# Substitutions in a minibinder against a spore coat protein U/FanG domain

A tyrosine at the very end of the target's chain offers a binder both an aromatic ring to lean on and backbone atoms for hydrogen bonding. It belongs to a spore coat protein U/FanG domain-containing protein from Sphingomonas.

Target sequence: MARLAFCRASLGFAVLLASGGVANAATLSAPMTATLNMPTMCVVSSIANLDFGTGTADQTGAIPLTRATSSANMVCLNGTTYDVWLSSPNTSGGQRRMKNSAGNYINYMIGASGPGTDEYGRSQPTSTYYSNYGSVAIWNFYGTIPAQTGVPVGNYTDTLTFGIYY

Starting minibinder, 78 residues: ENIKMLIYRDVKDGKKIMILQVTIDGKTQKDELPPELIAKIKKENPDENAFALAKLSYMMENYEELAAKARKEIAARQ

Co-folded model of the target and the binder:
Amino acid sequence: MARLAFCRASLGFAVLLASGGVANAATLSAPMTATLNMPTMCVVSSIANLDFGTGTADQTGAIPLTRATSSANMVCLNGTTYDVWLSSPNTSGGQRRMKNSAGNYINYMIGASGPGTDEYGRSQPTSTYYSNYGSVAIWNFYGTIPAQTGVPVGNYTDTLTFGIYY
Amino acid sequence: ENIKMLIYRDVKDGKKIMILQVTIDGKTQKDELPPELIAKIKKENPDENAFALAKLSYMMENYEELAAKARKEIAARQ
Repeated sequence: MARLAFCRASLGFAVLLASGGVANAATLSAPMTATLNMPTMCVVSSIANLDFGTGTADQTGAIPLTRATSSANMVCLNGTTYDVWLSSPNTSGGQRRMKNSAGNYINYMIGASGPGTDEYGRSQPTSTYYSNYGSVAIWNFYGTIPAQTGVPVGNYTDTLTFGIYY
Repeated sequence: ENIKMLIYRDVKDGKKIMILQVTIDGKTQKDELPPELIAKIKKENPDENAFALAKLSYMMENYEELAAKARKEIAARQ
């Protein structure tokens, strides 16, 4: 019954603590941390639609190679590291597509550095980060519809989200 | 406390609006900025790049008020 009580109450634990507290007339020291928190602030200024215009297919639905451009402007506080992506809800097998009301699809691509490529990640985070130093950056959308055949009539759209991860 | 702020354009009922998104420790609050405020900033900064920078300046100048409002609204949803 008194086994643990005697060990806890009576052993030299208190004596060792007293001895440790009276060590040499040493400098008393304790760590202190100075901190500053600089919040991250960004603006996505505008995003222009990527408008390929009115396509004129031949009578069989053959569409020639078609291009369009648009852009988004953004700015962040100095020293912000960020990532960007451009979603595509109609993508299939890695291929971006626009859809008409009848459920038909047309393939297209969006490049960042030039046409004829698909360079934007579709979801975040990607593995590529960029820096902004307080000046407006332009993200280009180089749209390409490759030549395709058998395309039915209709208005083809894809509703994209330009996203920033920071 | 980790605070991130973003202003971006959105469309509501066919009209352009500006959204302020404030994220505090991974929890996000979104609010429409007053249209009269945005109109004033645009009038004073009609150049597109100047307009972007002026919105950034607005967040910097009003940081404490914007953070406090978002913190209160996030807490109200807990």

All structures here are predictions, and every verdict on binding is computed from them rather than measured.

The binder's first strand pairs, backbone to backbone, with target Thr40, Cys42 and Val44, and also reaches that terminal tyrosine, Tyr166. The binder's second helix covers a nonpolar patch formed by target Met41, Val43, Val75 and Leu77. Each step modifies the baseline, meaning the best design so far, and is compared with it.

## Step 1: Leu53Tyr

Binder Leu53, on the second helix, grazes target Val75, Gly134 and Val136. With tyrosine in its place, predicted affinity is about the same, and the baseline stands.

The ring rests against target Val75, Ser135 and Val136, and the tyrosine hydrogen-bonds to the Val136 backbone. Elsewhere, binder Ile3 loses its pairing with target Thr40, which may offset the added contact.

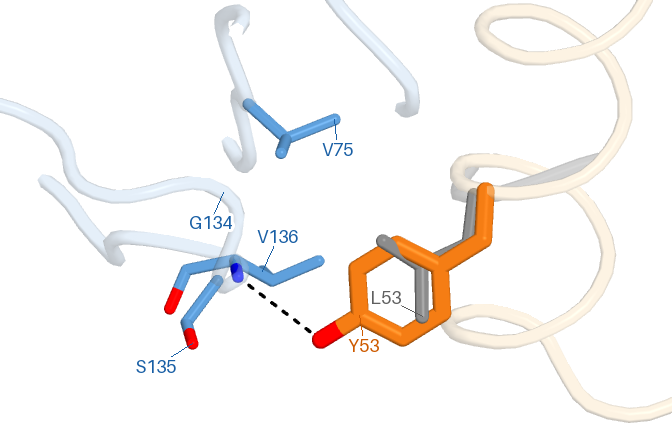
Leu53Tyr, with the old side chain gray, the new one orange, and target Val75, Gly134, Ser135 and Val136 blue. Here and below, any dashes link polar atoms that lie close in one sampled model; the text counts only contacts that most of the models share.

## Step 2: Ile3Leu

Leucine replaces binder Ile3, a first-strand residue whose backbone bonds to that of target Thr40. The calculation has no clear preference, so isoleucine stays.

Leu3 only brushes target Pro39 and Thr40. Losing the backbone bond at this end of the strand appears to cost little.

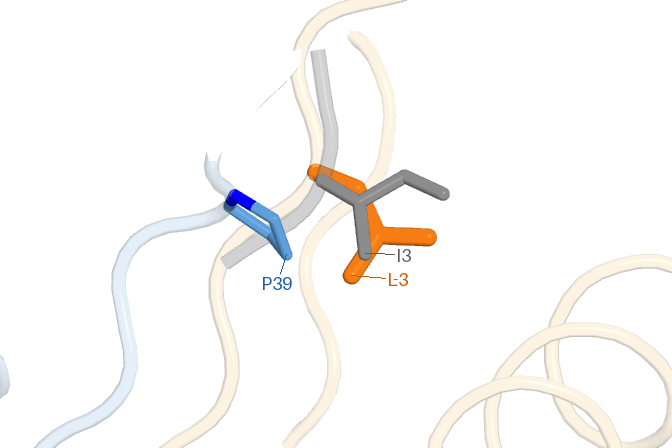
Ile3Leu beside target Pro39.

## Step 3: Lys4Glu

On the first strand, binder Lys4 lies against target Tyr166 and hydrogen-bonds to its backbone. Changing it to glutamate brings a predicted loss, and the substitution is dropped.

Glu4 keeps the packing but not the bond, and binder Leu6 loses contact with target Val43. A likely reason is that lysine can donate a hydrogen bond to oxygens at the target's chain end, whereas a charged glutamate cannot.

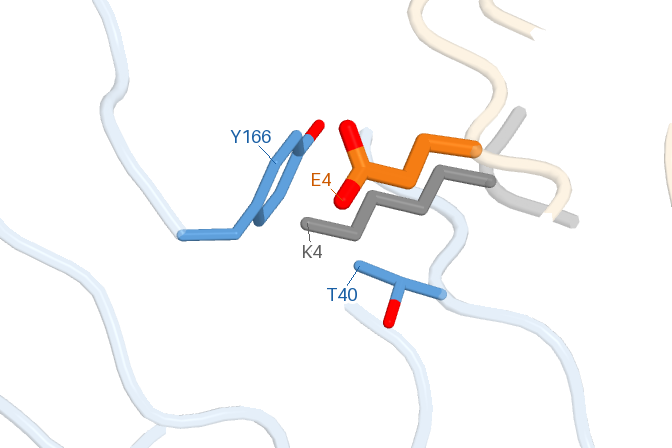
Lys4Glu with target Thr40 and Tyr166.

## Step 4: Glu48Asp + Lys55Leu

Both substitutions fall on the binder's second helix, where Glu48 hydrogen-bonds to target Ser46 and Lys55 rests on target Val43. The modelled interface improves, and this variant becomes the baseline.

Asp48 gives up the bond and only skims target Ser45 and Asn73. Leu55 covers target Val43 and Ser45, and binder Phe51 also settles against that serine. Leucine plausibly suits the nonpolar valine better than a charged lysine does, although neither substitution is tested alone.

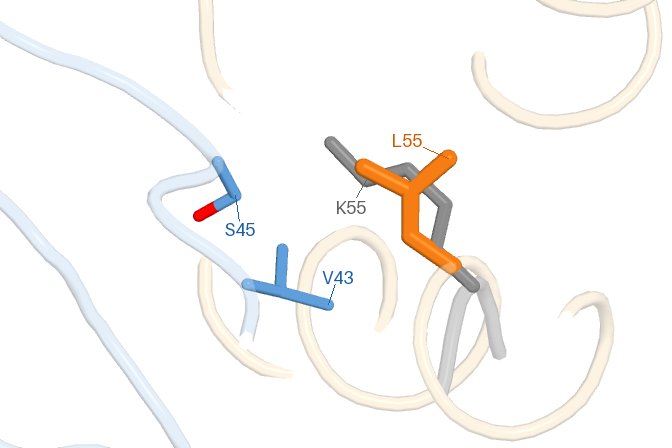
Lys55Leu with target Val43 and Ser45.

## Step 5: Asn49Gln

Binder Asn49, which touches target Val136 from the second helix, is lengthened to glutamine. Predicted affinity hardly moves, and the baseline keeps asparagine.

Gln49 meets the same valine, so the extra methylene seems to reach nothing useful.

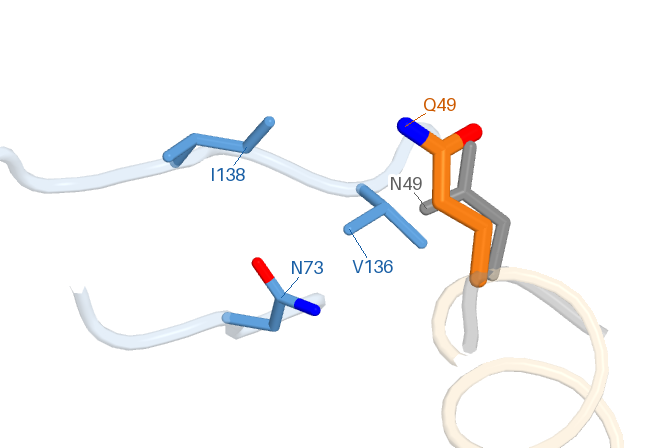
Asn49Gln among target Asn73, Val136 and Ile138.

## Step 6: Arg9Glu

Binder Arg9, on the first strand, pairs with the backbone of target Val44, lies against Ile47 and bonds to the Ile47 backbone. The glutamate variant outperforms the baseline in silico and replaces it.

Glu9 fits along target Ser45, Ser46 and Ile47, hydrogen-bonding to the backbones of Ser46 and Ile47. Binder Leu6 gains contact with target Ile164, and binder Asp48 now touches and bonds to target Ser46. A carboxylate can accept hydrogen bonds from backbone NH groups, which probably explains its fit to this loop.

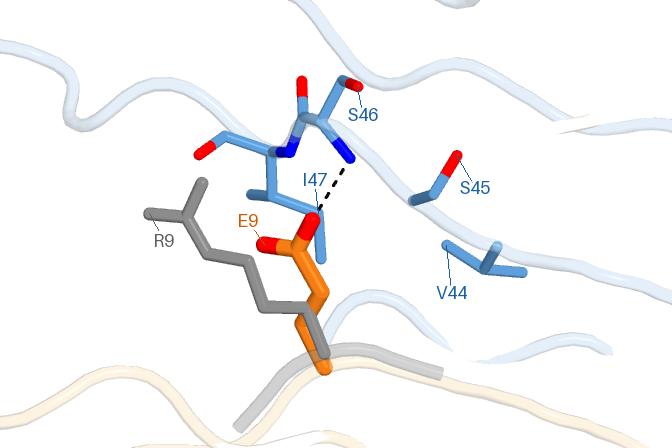
Arg9Glu alongside target Val44, Ser45, Ser46 and Ile47.

## Step 7: Met18Asn + Phe51His

Asparagine replaces binder Met18, which grazes target Val44 and Ser45 from the second strand, and histidine replaces binder Phe51, which rests on that serine from the second helix. The computed result is about level, and neither is kept.

Asn18 has no lasting target contact, while His51 only brushes target Ser45 and Ser46. The packing given up here seems dispensable.

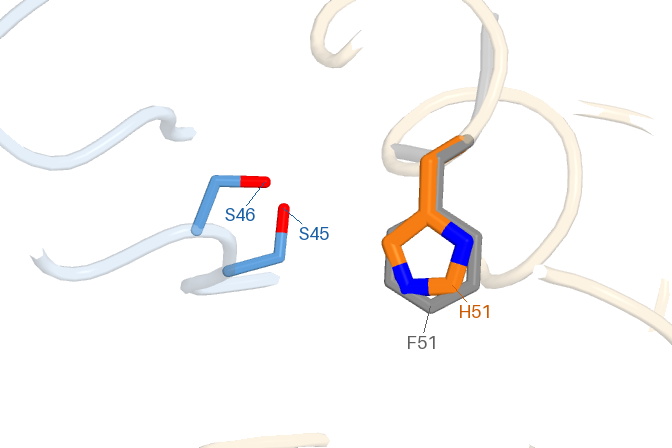
Phe51His near target Ser45 and Ser46.

## Step 8: Ile3Thr + Tyr8Ser + Gln21Glu

On the binder's first strand, Ile3 pairs with target Thr40 and Tyr8 lightly touches target Val44. On the second, Gln21 just reaches target Tyr166. Changing them to threonine, serine and glutamate, respectively, yields a predicted gain, and all three enter the baseline.

Thr3 keeps the backbone pairing, and Ser8 and Glu21 remain at the margin of the interface. The contacts do not explain the gain, and no single substitution can be credited.

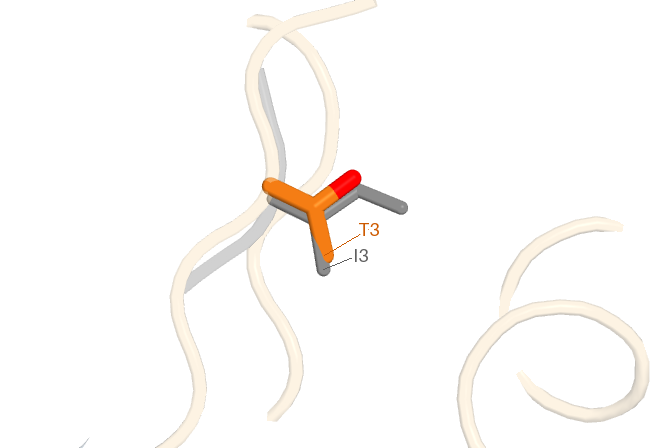
Ile3Thr, with no target residue near enough to be drawn.

## Step 9: Lys4Ala + Glu9Leu + Asn49His

Three hydrogen-bonding binder residues change together. Lys4 bonds to target Tyr166, Glu9 to target Val44, Ser46 and Ile47, and Asn49, in the current model, to target Asn73. The combination of alanine, leucine and histidine is disfavored by the calculation and set aside.

Packing persists: Ala4 on target Thr40 and Tyr166, Leu9 on target Ser46 and Ile47, and His49 on target Val136. The hydrogen bonds vanish, however, as does one from the backbone of binder Met5 to target Tyr166. Binder Leu6 also loses packing, while Ile7, Met18 and Leu55 gain some. The new packing apparently cannot replace the polar contacts, though each substitution's share is unknown.

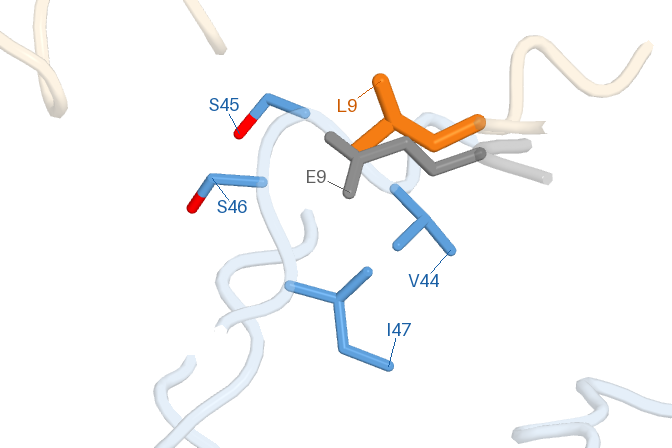
Glu9Leu with target Val44, Ser45, Ser46 and Ile47.

## Step 10: Tyr63Trp

Binder Tyr63, on the second helix, lies over target Pro39 and Met41. Tryptophan leaves predicted affinity essentially unchanged and is not adopted.

The larger ring covers the same residues, and binder Met59 picks up contact with target Cys42. More aromatic surface seems to offer little here.

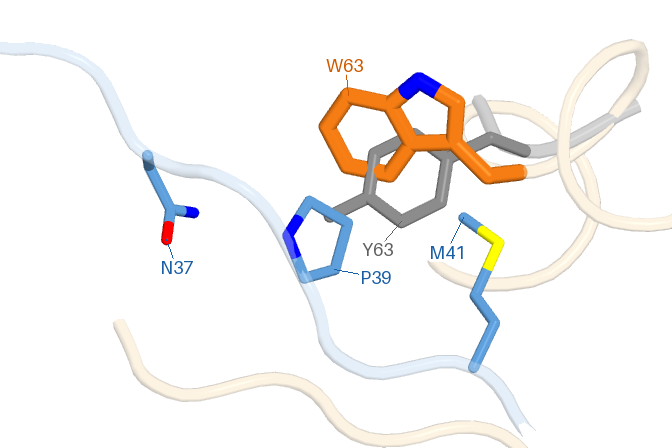
Tyr63Trp beside target Asn37, Pro39 and Met41.

## Step 11: Lys4Val + Ala52Arg

Valine replaces binder Lys4, the partner of target Tyr166. Arginine replaces binder Ala52, a second-helix residue in glancing contact with target Val43, Ser45, Val75 and Val136. Predicted affinity is far lower, and the baseline is retained.

Val4 touches target Thr40 and Tyr166 without the hydrogen bond. Binder Met5 loses its bond to that tyrosine, and binder Leu6 comes away from target Val43 and Tyr166. Arg52 presses against target Val43, Asn73, Met74 and Val75 and bonds to Ser45. Despite these new contacts, a bulky charged group may be costly in a tight, largely nonpolar space. The loosened strand could equally be responsible.

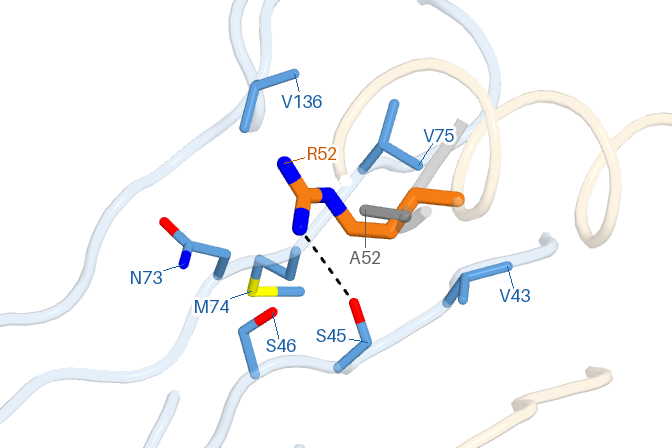
Ala52Arg among target Val43, Ser45, Asn73, Met74 and Val75.

## Step 12: Tyr63Gln

Binder Tyr63, still over target Pro39 and Met41, now becomes glutamine. The two designs perform about equally in silico, so tyrosine remains.

Gln63 preserves that packing, and binder Thr3 gains contact with target Pro39. Taken with the tryptophan result, this suggests that the position needs no aromatic ring.

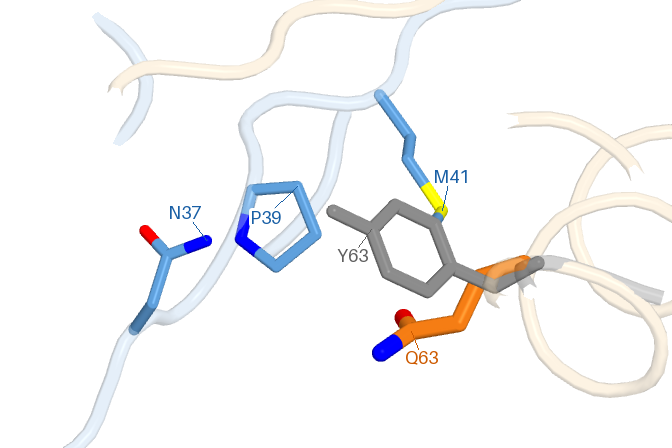
Tyr63Gln beside target Asn37, Pro39 and Met41.

## Step 13: Lys4Tyr + Met18Tyr + Met59Arg

Tyrosines replace binder Lys4, bonded to target Tyr166, and binder Met18, which skims target Val44 and Ser45. Arginine replaces binder Met59, which sits on target Met41 from the second helix. The modelled interface deteriorates sharply, and the variant is discarded.

The prediction cannot place this binder reliably, so no new contacts can be described. A charge beside target Met41, or removal of the lysine's hydrogen bond, could contribute, but the three effects cannot be separated.

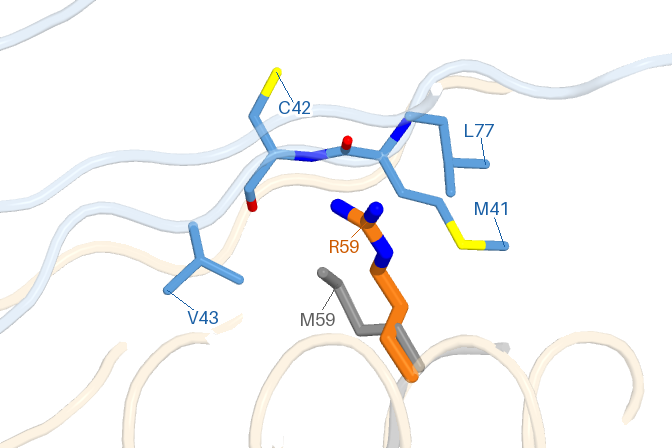
Met59Arg, laid onto the baseline's pose, with target Met41, Cys42, Val43 and Leu77.

## Step 14: Lys16Met + Leu55Tyr

Binder Lys16, on the second strand, bonds to the backbone of target Ile47, while binder Leu55 covers target Val43. Substituting methionine and tyrosine, respectively, produces no clear predicted gain or loss, and the baseline holds.

Met16 makes no persistent contact, Tyr55 stays on target Val43, and binder Leu53 gains packing against target Val75. Position 55 appears to have room for a ring, and the lysine's bond may be expendable.

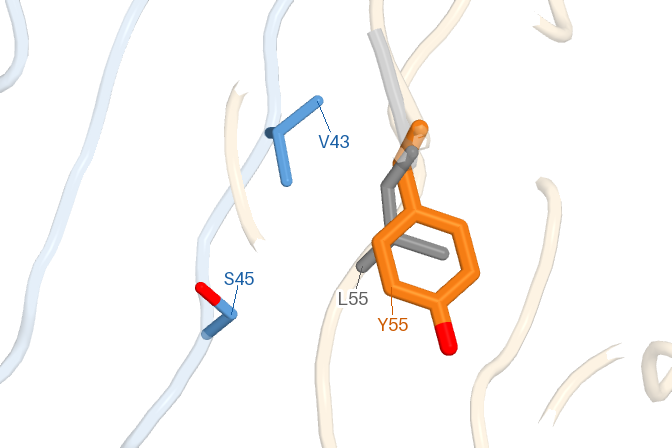
Leu55Tyr with target Val43 and Ser45.

## Step 15: Glu1Gln + Glu9Asp + Lys16Gln

Glutamines replace binder Glu1, which grazes target Asn37 from the tip of the chain, and binder Lys16, bonded to target Ile47. Binder Glu9, which holds the target's Ser46 and Ile47 loop, shortens to aspartate. The calculation rates the variant about the same, and nothing is carried forward.

Gln1 remains peripheral, Gln16 loses steady contact, and binder Met18 settles on target Ser45. Asp9 retains the bonds to the backbones of target Val44, Ser46 and Ile47, suggesting that the carboxylate matters more than the side chain's length.

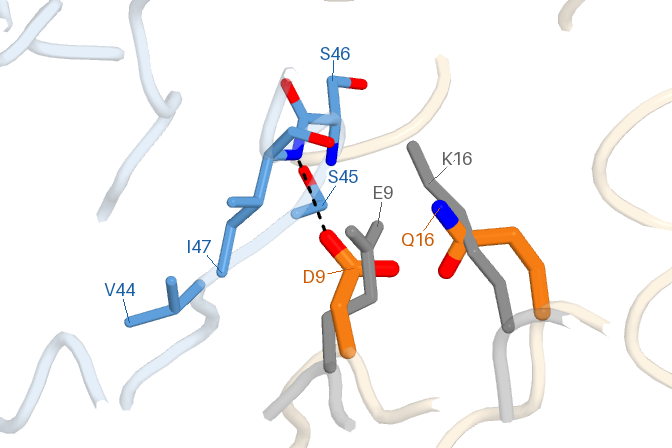
Glu9Asp + Lys16Gln with target Val44, Ser45, Ser46 and Ile47.

## Step 16: Glu21Phe + Asp48Ser

Binder Glu21, just within reach of target Tyr166, becomes phenylalanine, and binder Asp48, which touches and bonds to target Ser46, becomes serine. Predicted affinity is similar, leaving the baseline in place.

Phe21 finds no stable partner on the target, and binder Met5 loses its bond to target Tyr166. Ser48 hydrogen-bonds to target Asn73 instead of Ser46, so one polar partner may compensate for another.

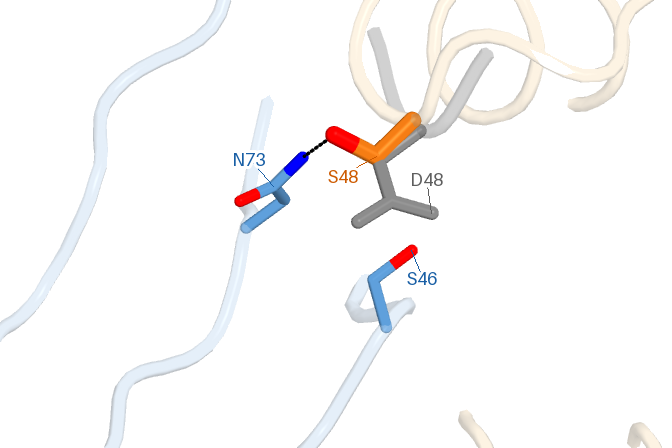
Asp48Ser with target Ser46 and Asn73.

## Step 17: Ile7Arg + Lys16Glu

Arginine replaces binder Ile7, whose backbone pairs the first strand with target Cys42 and Val44. Glutamate replaces binder Lys16, bonded to the backbone of target Ile47. A large predicted loss follows, and neither is retained.

No dependable arrangement of the complex emerges. Other variants give up Lys16 with little effect, so arginine may be disrupting the paired strand. Those variants put no negative charge at position 16, however, so glutamate could also be the cause.

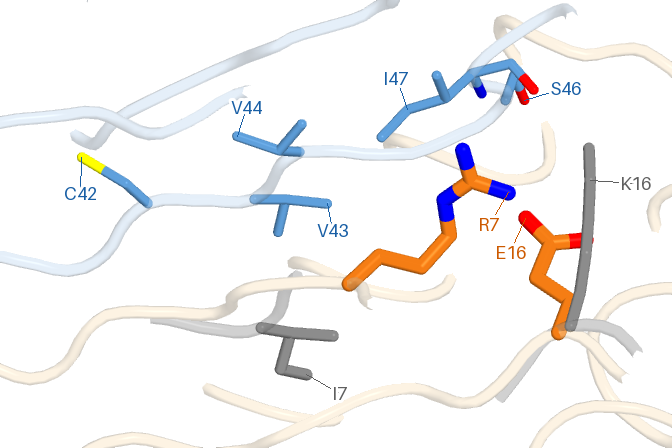
Ile7Arg + Lys16Glu, laid onto the baseline's pose, with target Cys42, Val43, Val44, Ser46 and Ile47.

## The final design and what the target wants

The best design overall is the baseline from step 8, carrying Ile3Thr + Tyr8Ser + Arg9Glu + Gln21Glu + Glu48Asp + Lys55Leu. It far outperforms the starting design in silico, and its interface is predicted with confidence.

Final sequence: ENTKMLISEDVKDGKKIMILEVTIDGKTQKDELPPELIAKIKKENPDDNAFALALLSYMMENYEELAAKARKEIAARQ

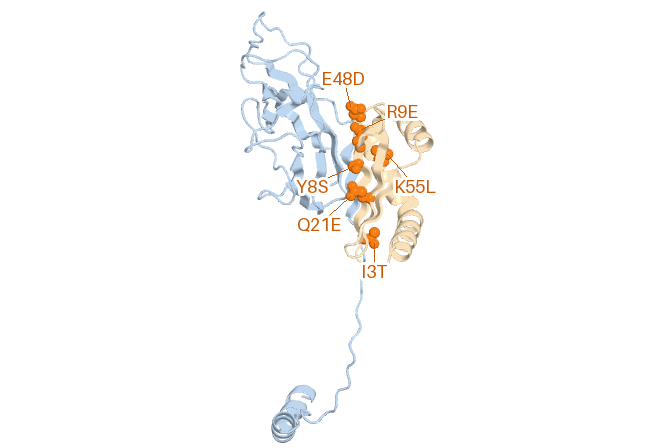
The final complex, with the target pale blue, the binder pale orange, and side chains that differ from the start as orange spheres.

The predictions favor a binder strand that pairs with target Thr40, Cys42 and Val44 through the backbone of positions 3, 5, 7 and 9. Along it, they favor lysine at 4 for target Tyr166 and an acidic residue at 9 for the backbone of target Ser46 and Ile47, with binder Leu6 supplying nonpolar packing between them.

On the helix, the favored design covers target Met41, Val43, Val75 and Leu77 with binder Leu55, Leu56, Met59 and Met60, though positions 56 and 60, like 6, are never varied. A short polar residue at binder position 48 reaches target Ser46 or Asn73. Binder position 55 accepts leucine or tyrosine, and 63 accepts tyrosine, tryptophan or glutamine.

The calculation disfavors glutamate at binder position 4, and every combination that removes Lys4 also underperforms. Leucine at 9 and arginine at 7, 52 or 59 are best avoided too, although the evidence against each comes only from combined substitutions.